Q: The target is the anaerobic ribonucleoside-triphosphate reductase activating protein, and the binder is a nanobody.

Target sequence: MNILEVKNFDVVNGPGIRMSIWTAGCTNACKGCWSPHTWNPDQGQPLNEVMPDILKAVQNEHVEGISILGGDPFMGLMNSGDISILNLLNVLARYGKPIWVWTGYTFEQLVSKCEGDKFALEALSLIEVLVDGRFVESKKDMKLKWRGSSNQRVLDMAKSLVYGRPIVHVAYQ

Starting nanobody: QVQLQESGGGLVQAGGSLRLSCAASGSTISDYLAGWYRQAPGKQREFVAISTVLGTVYAGSVKGRFTISRDNAKNTVYLQMNSLEPEDTAVYYCNVREFTTRYWGQGTQVTVSA

Co-folded model of the target and the binder:
């Protein structure tokens, strides 16, 4: 997994002041994609080289949460079984700050792909909010919070895992 | 408003077993994601196990030895720990999660001697 950028104080990608981590690589060449510059998985720097910067940023007392976005943070896991996203989530979860992840995969696709696979379920269990689904230009709606098209969802991951189905967060319906 | 109380910790020889319990009060935890974490001396708190309706998830270091379970009728979460090793020595914390809010118990000490 390569990292394009770490923003120490992000106020536009999730609620409050967050550290945001922009991953490289996306296989969803969505029409009208807002971030096509993130599609190349070979751009940026390896996660292990960026980790010291991430750990410094997450410990700042003014950082209220963590946002993981960019290309698709789940691309490696879904396509090749690369557990880099799981390793990142495990490290970050130790700091007790809410983790939001944006992905073009749906909750159902992530669960189905893994069919009892502990790696995908472990990764999902560490996420507080999942913004799931591909951007679909025909469903574009500029009034939506945290997402670009009406097919995308802002999921309460704790409840989704308790009930075994996608539960949309009541504040972001 | 959820209050958690762990019990069942203690001193045990390597290869032994312990069962940890986490009794919840103040709210029903059936709607909460429940799990166990641990903190060894000089280390950060780490994930041990989480129970979901889709399955159970374990840290690699405890897989096959530890079993999480929950009894919603008793408002309680359990951790069965078998084949204990000295490296399992830590304070074990129960955790439940409601959206972004995590509720923690006080912790229970587990010490595994050679």
């Amino acid at each position: 997994m390569n990292i394009l950028e770490v923003k120490n104080f992000d106020v536009v990608n999730g609620p409050g002041i967050r550290m945001s981590i922009w991953t490289a690589g996306c296989t969803n060449a969505c029409k009208g994609c807002w971030s096509p510059h993130t599609w190349n998985p070979d751009q940026g720097q390896p996660l292990n080289e960026v980790m010291p910067d991430i750990l410094k940023a997450v410990q700042n007392e003014h950082v209220e949460g963590i946002s993981i976005l960019g290309g698709d943070p789940f691309m490696g896991l879904m396509n090749s079984g690369d557990i880099s996203i799981l390793n990142l989530l495990n490290v970050l979860a130790r700091y007790g700050k809410p983790i939001w992840v944006w992905t073009g995969y749906t909750f159902e696709q992530l669960v189905s792909k893994c069919e009892g696979d502990k790696f995908a379920l472990e990764a999902l269990s560490l996420i507080e909010v999942l913004v799931d689904g591909r951007f679909v230009e025909s469903k574009k709606d500029m009034k939506l919070k945290w997402r670009g098209s009406s097919n995308q969802r802002v999921l309460d991951m704790a409840k989704s895992l308790v009930y075994g189905r996608p539960i949309v967060h009541v504040a972001y319906q | 408003q959820v209050q958690l109380q762990e019990s069942g910790g203690g001193l045990v020889q390597a290869g032994g077993s312990l069962r940890l319990s986490c009794a919840a009060s103040g709210s029903t935890i059936s709607d909460y994601l429940a799990g166990w974490y641990r903190q060894a001396p000089g280390k950060q708190r780490e994930f041990v196990a989480i129970s979901t309706v889709l399955g159970t998830v374990y840290a690699g270091s405890v897989k096959g030895r530890f079993t999480i379970s929950r009894d919603n009728a008793k408002n309680t979460v359990y951790l069965q720990m078998n084949s204990l090793e000295p490296e399992d020595t830590a304070v074990y914390y129960c955790n439940v999660r409601e959206f972004t809010t995590r509720y923690w118990g006080q912790g229970t000490q587990v010490t595994v001697s050679a």

A: Every structure here is computed, as is every verdict on whether a mutation helps, harms or preserves binding.

Q: With each chain numbered sequentially, what does mutating the nanobody's arginine 102 to tyrosine do?

A: Arg102, in CDR3, forms a salt bridge with the target's Glu128. The mutant ranks far lower, so the starting design remains the current lead. The model cannot place it reliably, but a bulky, neutral ring is probably a poor partner for that carboxylate.

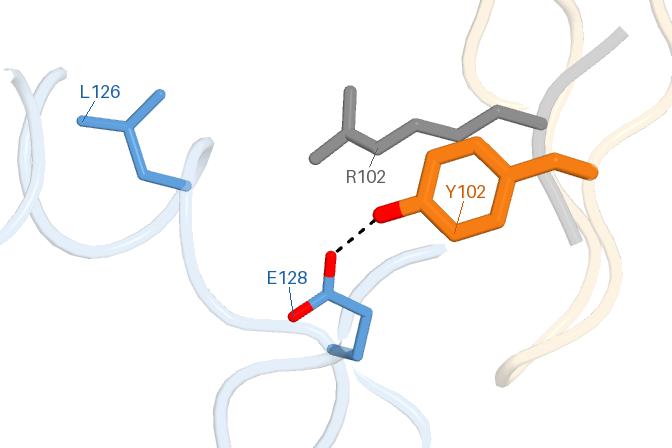
Arginine 102 to tyrosine beside the target's Leu126 and Glu128, with the old side chain gray, the new one orange and target residues blue. Here and below, any dashes link polar atoms that lie close in one sampled model; the description keeps to bonds found in a majority of the models.

Q: What about threonine 56 to aspartate, in CDR2?

A: Thr56 has no consistent contact with the target. The modelled interface improves greatly, making this the current lead. Asp56 has no firm partner either, but the nanobody's Lys63 loses its proximity to the target's like-charged Lys118 and forms a salt bridge with Glu122. The benefit may be indirect, through a better local balance of charge.

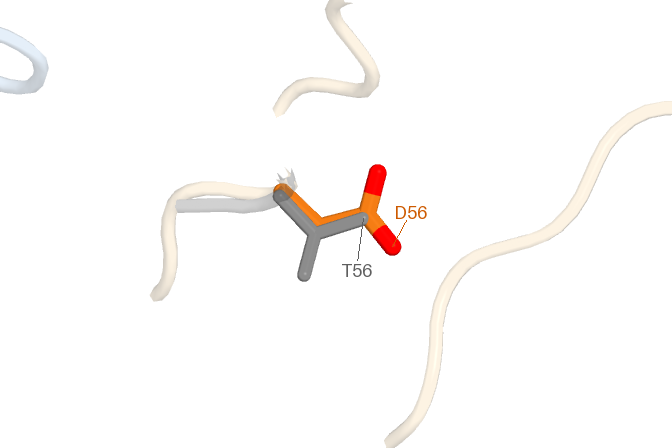
Threonine 56 to aspartate, with no target residue near enough to draw.

Q: And threonine 100 to glutamate, in CDR3?

A: Thr100 rests against the target's Pro98 and Glu128. The mutant is more likely to bind, by the model, and is carried forward. Glu100 keeps those contacts and adds a hydrogen bond to the target's Trp100, which its longer reach probably makes possible.

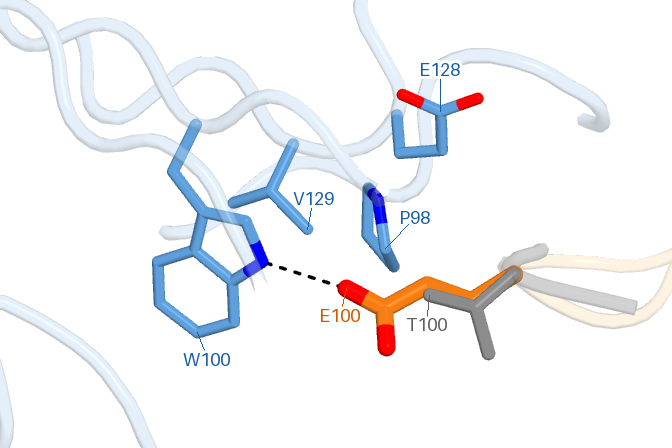
Threonine 100 to glutamate among the target's Pro98, Trp100, Glu128 and Val129.

Q: What happens with phenylalanine 99 to alanine together with arginine 102 to histidine?

A: In CDR3, Phe99 lies against the target's Val129, Asp156 and His169, while Arg102 pairs with Glu128. This mutant ranks higher and becomes the current lead. Ala99 only grazes the target, and His102 hydrogen-bonds to Glu128. The nanobody's Glu100 now reaches Val129 and hydrogen-bonds to His169, and its Gln44 meets the target's Tyr95, although Arg97 loses its salt bridge to Glu128. Removing the phenyl ring may make room for Glu100, but neither mutation can be credited alone.

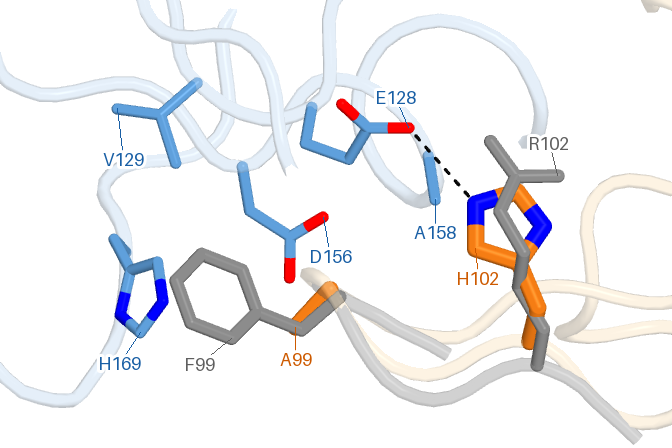
Phenylalanine 99 to alanine and arginine 102 to histidine, near the target's Glu128, Val129, Asp156 and His169.

Q: How does arginine 97 to histidine fare?

A: Arg97, in CDR3, hydrogen-bonds to the backbone of the target's Ser125 and Ile127 and lies against Glu128 and Ala158. The modelled interface deteriorates sharply. His97 keeps only Ala158, and new nanobody contacts with the target's Asp156 and Lys159 do not compensate. Histidine is probably too short to reach the backbone oxygens.

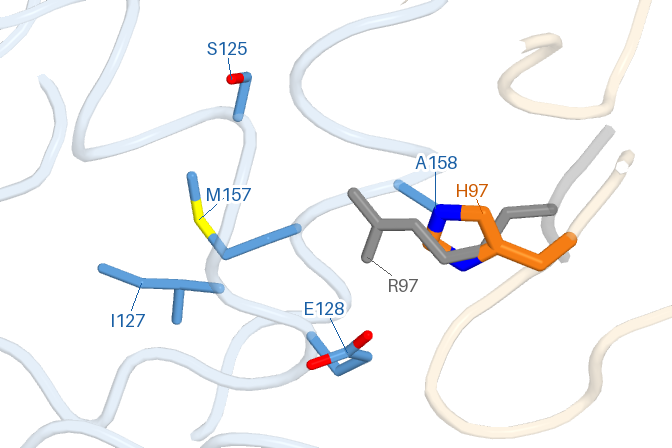
Arginine 97 to histidine, with the target's Ser125, Ile127, Glu128 and Ala158.

Q: What about tyrosine 32 to threonine with threonine 52 to aspartate?

A: Tyr32, in CDR1, brushes the target's Val162, and Thr52, in CDR2, sits against Leu161. By the model, the mutant is far less likely to bind. No dependable pose emerges. Burying a charge against leucine could be costly, though the lost aromatic ring may also matter.

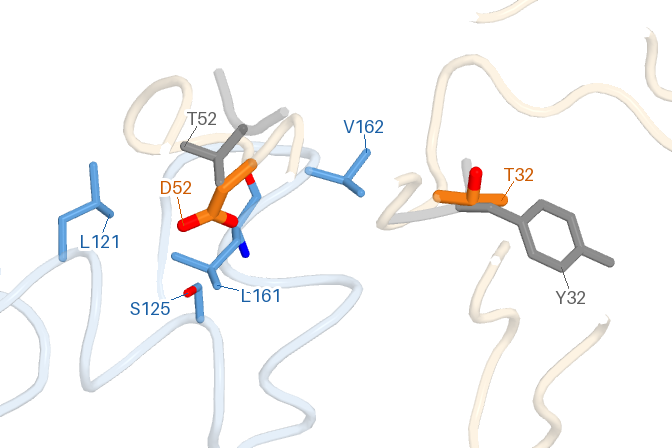
Tyrosine 32 to threonine and threonine 52 to aspartate, overlaid on the earlier pose near the target's Leu121, Ser125, Leu161 and Val162.

Q: And isoleucine 50 to valine with leucine 54 to proline, both in CDR2?

A: Ile50 rests on the target's Ser125, and Leu54 nestles against Val111, Leu121 and Gly164. The pair ranks far below the current lead. Val50 hardly reaches Ser125, and Pro54 loses Gly164. Both side chains are smaller, and proline may also strain the loop, so either could be responsible.

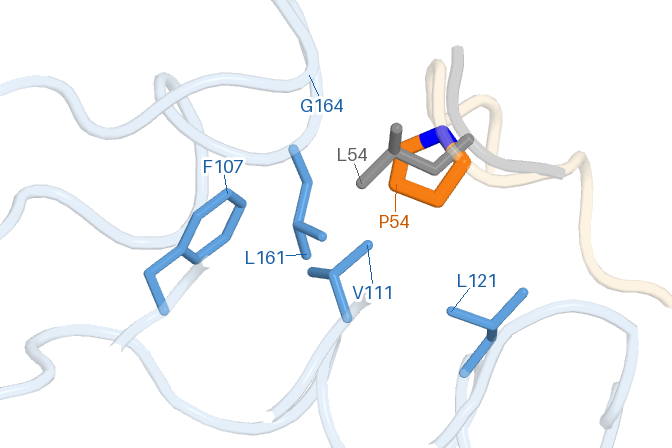
Leucine 54 to proline among the target's Phe107, Val111, Leu121, Leu161 and Gly164.

Q: What does leucine 54 to arginine do by itself?

A: Leu54 occupies the largely nonpolar patch at the target's Val111 and Leu121. Here the modelled interface deteriorates severely. The model finds no convincing pose, plausibly because a long, charged side chain is hard to bury there.

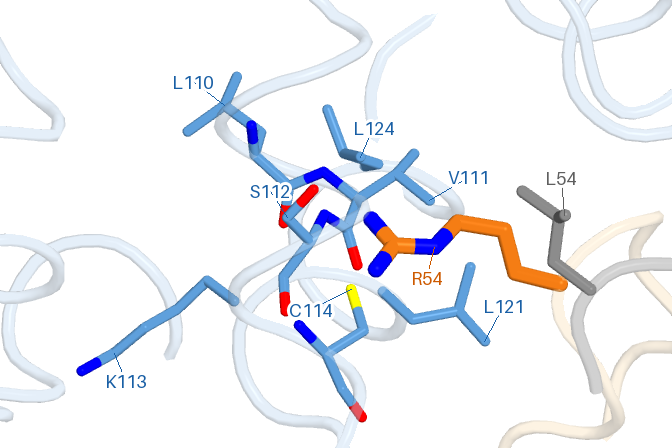
Arginine replacing leucine 54, overlaid on the earlier pose near the target's Leu110, Val111, Leu121 and Leu124.

Q: How about valine 53 to alanine, in CDR2?

A: Val53 makes a backbone-to-backbone hydrogen bond with the target's Leu161 and touches Val162 and Tyr163. The ranking is essentially unchanged, and the current lead stays. Ala53 loses Val162 but keeps Tyr163 and the hydrogen bond, suggesting that the backbone matters more than side-chain size here.

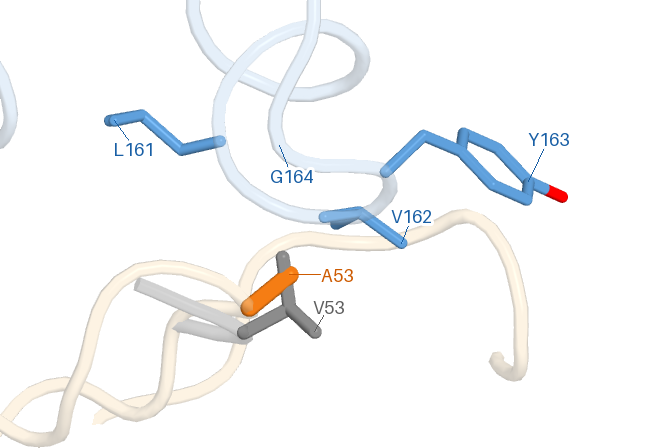
Valine 53 to alanine beside the target's Leu161, Val162, Tyr163 and Gly164.

Q: And tyrosine 32 to phenylalanine?

A: The nanobody's Tyr32 only skims the target's Val162. The mutant is about as likely to bind, by the model, and is not kept. Phe32 makes the same faint contact, so the hydroxyl appears dispensable.

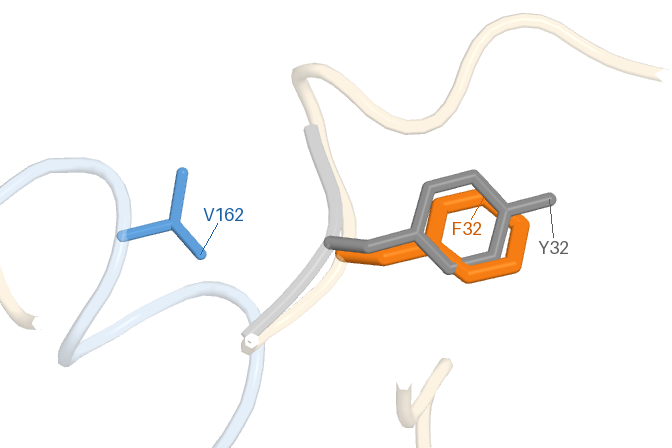
Tyrosine 32 to phenylalanine next to the target's Val162.

Q: What follows from arginine 97 to glycine?

A: Arg97 ties CDR3 to the target's backbone at Ser125 and Ile127. This mutant ranks much lower. It has no trustworthy pose, but glycine cannot supply the side-chain hydrogen bonds and may loosen the loop. Together with the histidine result, this points to a need for arginine's reach and donor groups.

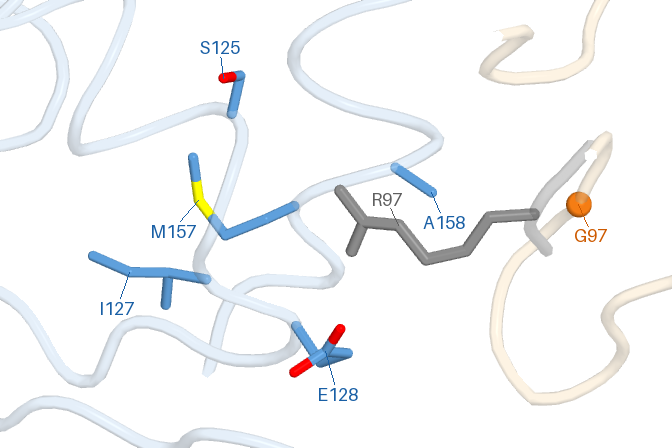
Glycine replacing arginine 97, overlaid on the earlier pose near the target's Ser125, Ile127 and Glu128.

Q: What about leucine 54 to isoleucine?

A: The nanobody's Leu54 contacts the target's Val111, Leu121 and Gly164. The modelled interface holds roughly steady, and the current lead is retained. Ile54 keeps those partners, so a hydrophobic side chain of this size seems to suffice, whichever way it branches.

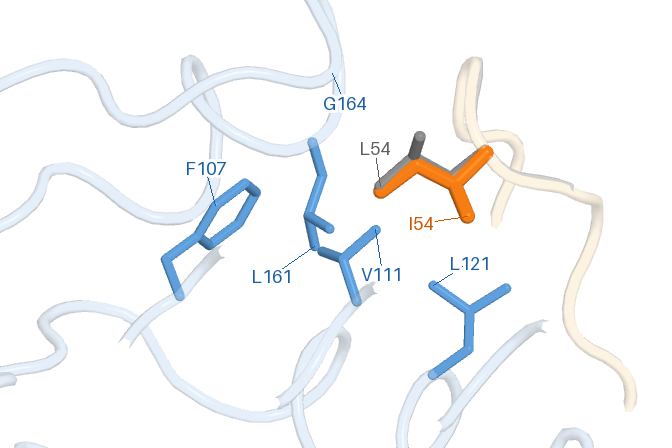
Leucine 54 to isoleucine among the target's Phe107, Val111, Leu121, Leu161 and Gly164.

Q: And glycine 55 to lysine with aspartate 56 to phenylalanine?

A: Both CDR2 residues lightly touch the target's Lys118, and Gly55 also grazes Leu121. The mutant ranks about level with the current lead, which stays. The pose shifts, with Lys55 against the target's Glu122 and Leu126 and Phe56 lacking a stable contact. In CDR1, Leu33 leaves the target's Ala158, Leu161 and Val162, while Asp31 settles against Lys159, Val162 and Tyr163. Gains and losses may cancel, and Asp56 is apparently not essential in this arrangement.

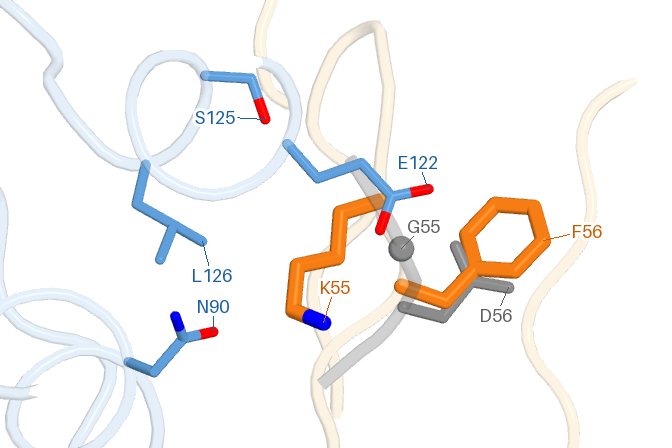
Glycine 55 to lysine and aspartate 56 to phenylalanine, with the old binder overlaid on the new pose near the target's Glu122, Ser125 and Leu126.

Q: How does threonine 52 to phenylalanine do?

A: The nanobody's Thr52 lies against the target's Leu161. Binding becomes far less likely, by the model. With no reliable pose to inspect, crowding is a plausible explanation: the ring suits leucine chemically but may not fit.

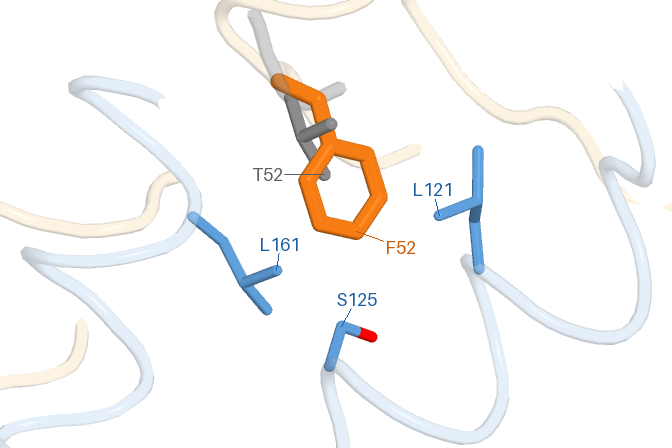
Phenylalanine replacing threonine 52 near the target's Leu121, Ser125 and Leu161.

Q: What about aspartate 31 to threonine?

A: Asp31, in CDR1, hydrogen-bonds to the target's Tyr163. The ranking hardly moves, so the current lead stands. Thr31 instead makes a backbone hydrogen bond with the target's Lys159, perhaps an even trade.

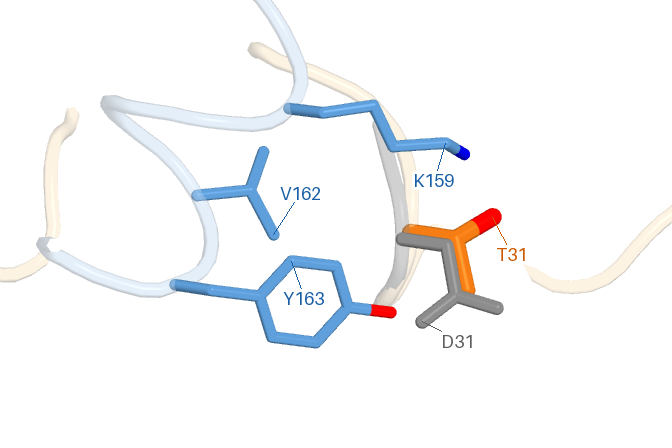
Aspartate 31 to threonine, with the target's Lys159, Val162 and Tyr163.

Q: And isoleucine 50 to glutamine with threonine 52 to serine?

A: The nanobody's Ile50 touches the target's Ser125, and Thr52 touches Leu161. The modelled interface deteriorates. Gln50 gains hydrogen bonds to Ser125 and Ser52 still meets Leu161, but the nanobody's Val53 loses its backbone bond to Leu161 and Asp31 its bond to Tyr163. The new bonds may come at the cost of how the loops sit, though the two mutations cannot be separated.

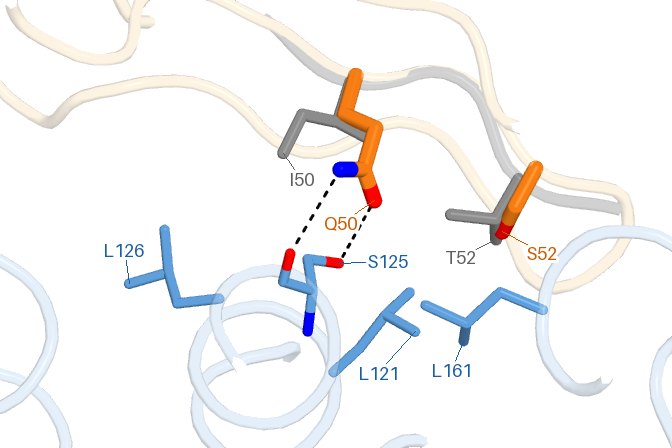
Isoleucine 50 to glutamine and threonine 52 to serine, near the target's Leu121, Ser125, Leu126 and Leu161.

Q: What about glycine 55 to serine with aspartate 56 to leucine?

A: These CDR2 residues sit at the fringe of the target's Lys118, with Gly55 also near Leu121. The mutant ranks lower. Ser55 meets the target's Glu122, Leu56 finds no lasting partner, and the pose shifts, again pulling the nanobody's Leu33 off Ala158, Leu161 and Val162. Serine may compensate less than lysine did, but the contacts do not settle it.

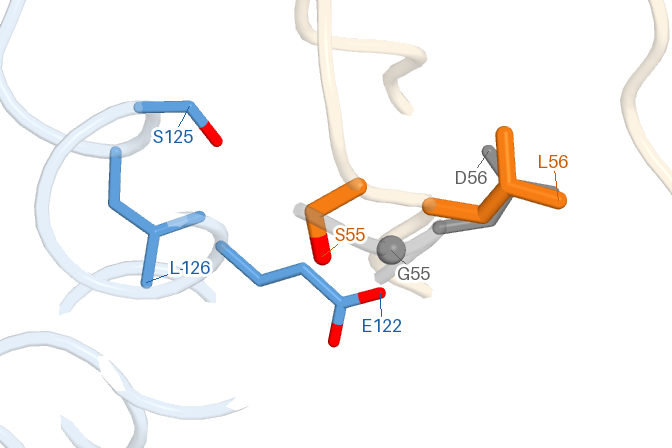
Glycine 55 to serine and aspartate 56 to leucine, with the old binder overlaid on the new pose near the target's Glu122, Ser125 and Leu126.

Q: Which design comes out best overall?

A: The one combining threonine 56 to aspartate, phenylalanine 99 to alanine, threonine 100 to glutamate and arginine 102 to histidine. It ranks far above the start, with a confidently predicted interface.

Final nanobody: QVQLQESGGGLVQAGGSLRLSCAASGSTISDYLAGWYRQAPGKQREFVAISTVLGDVYAGSVKGRFTISRDNAKNTVYLQMNSLEPEDTAVYYCNVREAETHYWGQGTQVTVSA

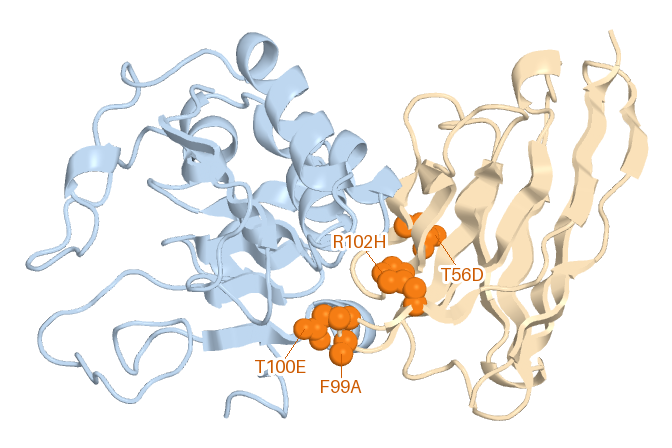
The final complex, with the target pale blue, the nanobody pale orange and the side chains that differ from the start as orange spheres.

Q: What does this target want from a binder?

A: In CDR2, the predictions favor leucine or isoleucine at 54 against the target's Val111 and Leu121, isoleucine at 50 against Ser125, a compact threonine at 52 against Leu161, and a backbone bond from 53 to that same leucine. Aspartate at 56 is preferred to threonine, probably for its charge.

In CDR3, they favor arginine at 97 for the target's backbone at Ser125 and Ile127, and glutamate at 100 for its Trp100 and His169. Alanine at 99 is favored as a pair with histidine at 102, which bonds to the target's Glu128.

Nanobody positions 31, 32 and 53 tolerate modest changes. The predictions argue against arginine at 54, a bulky ring at 52, tyrosine at 102, shortening Arg97, and adding polar contacts at the expense of the backbone bond to the target's Leu161.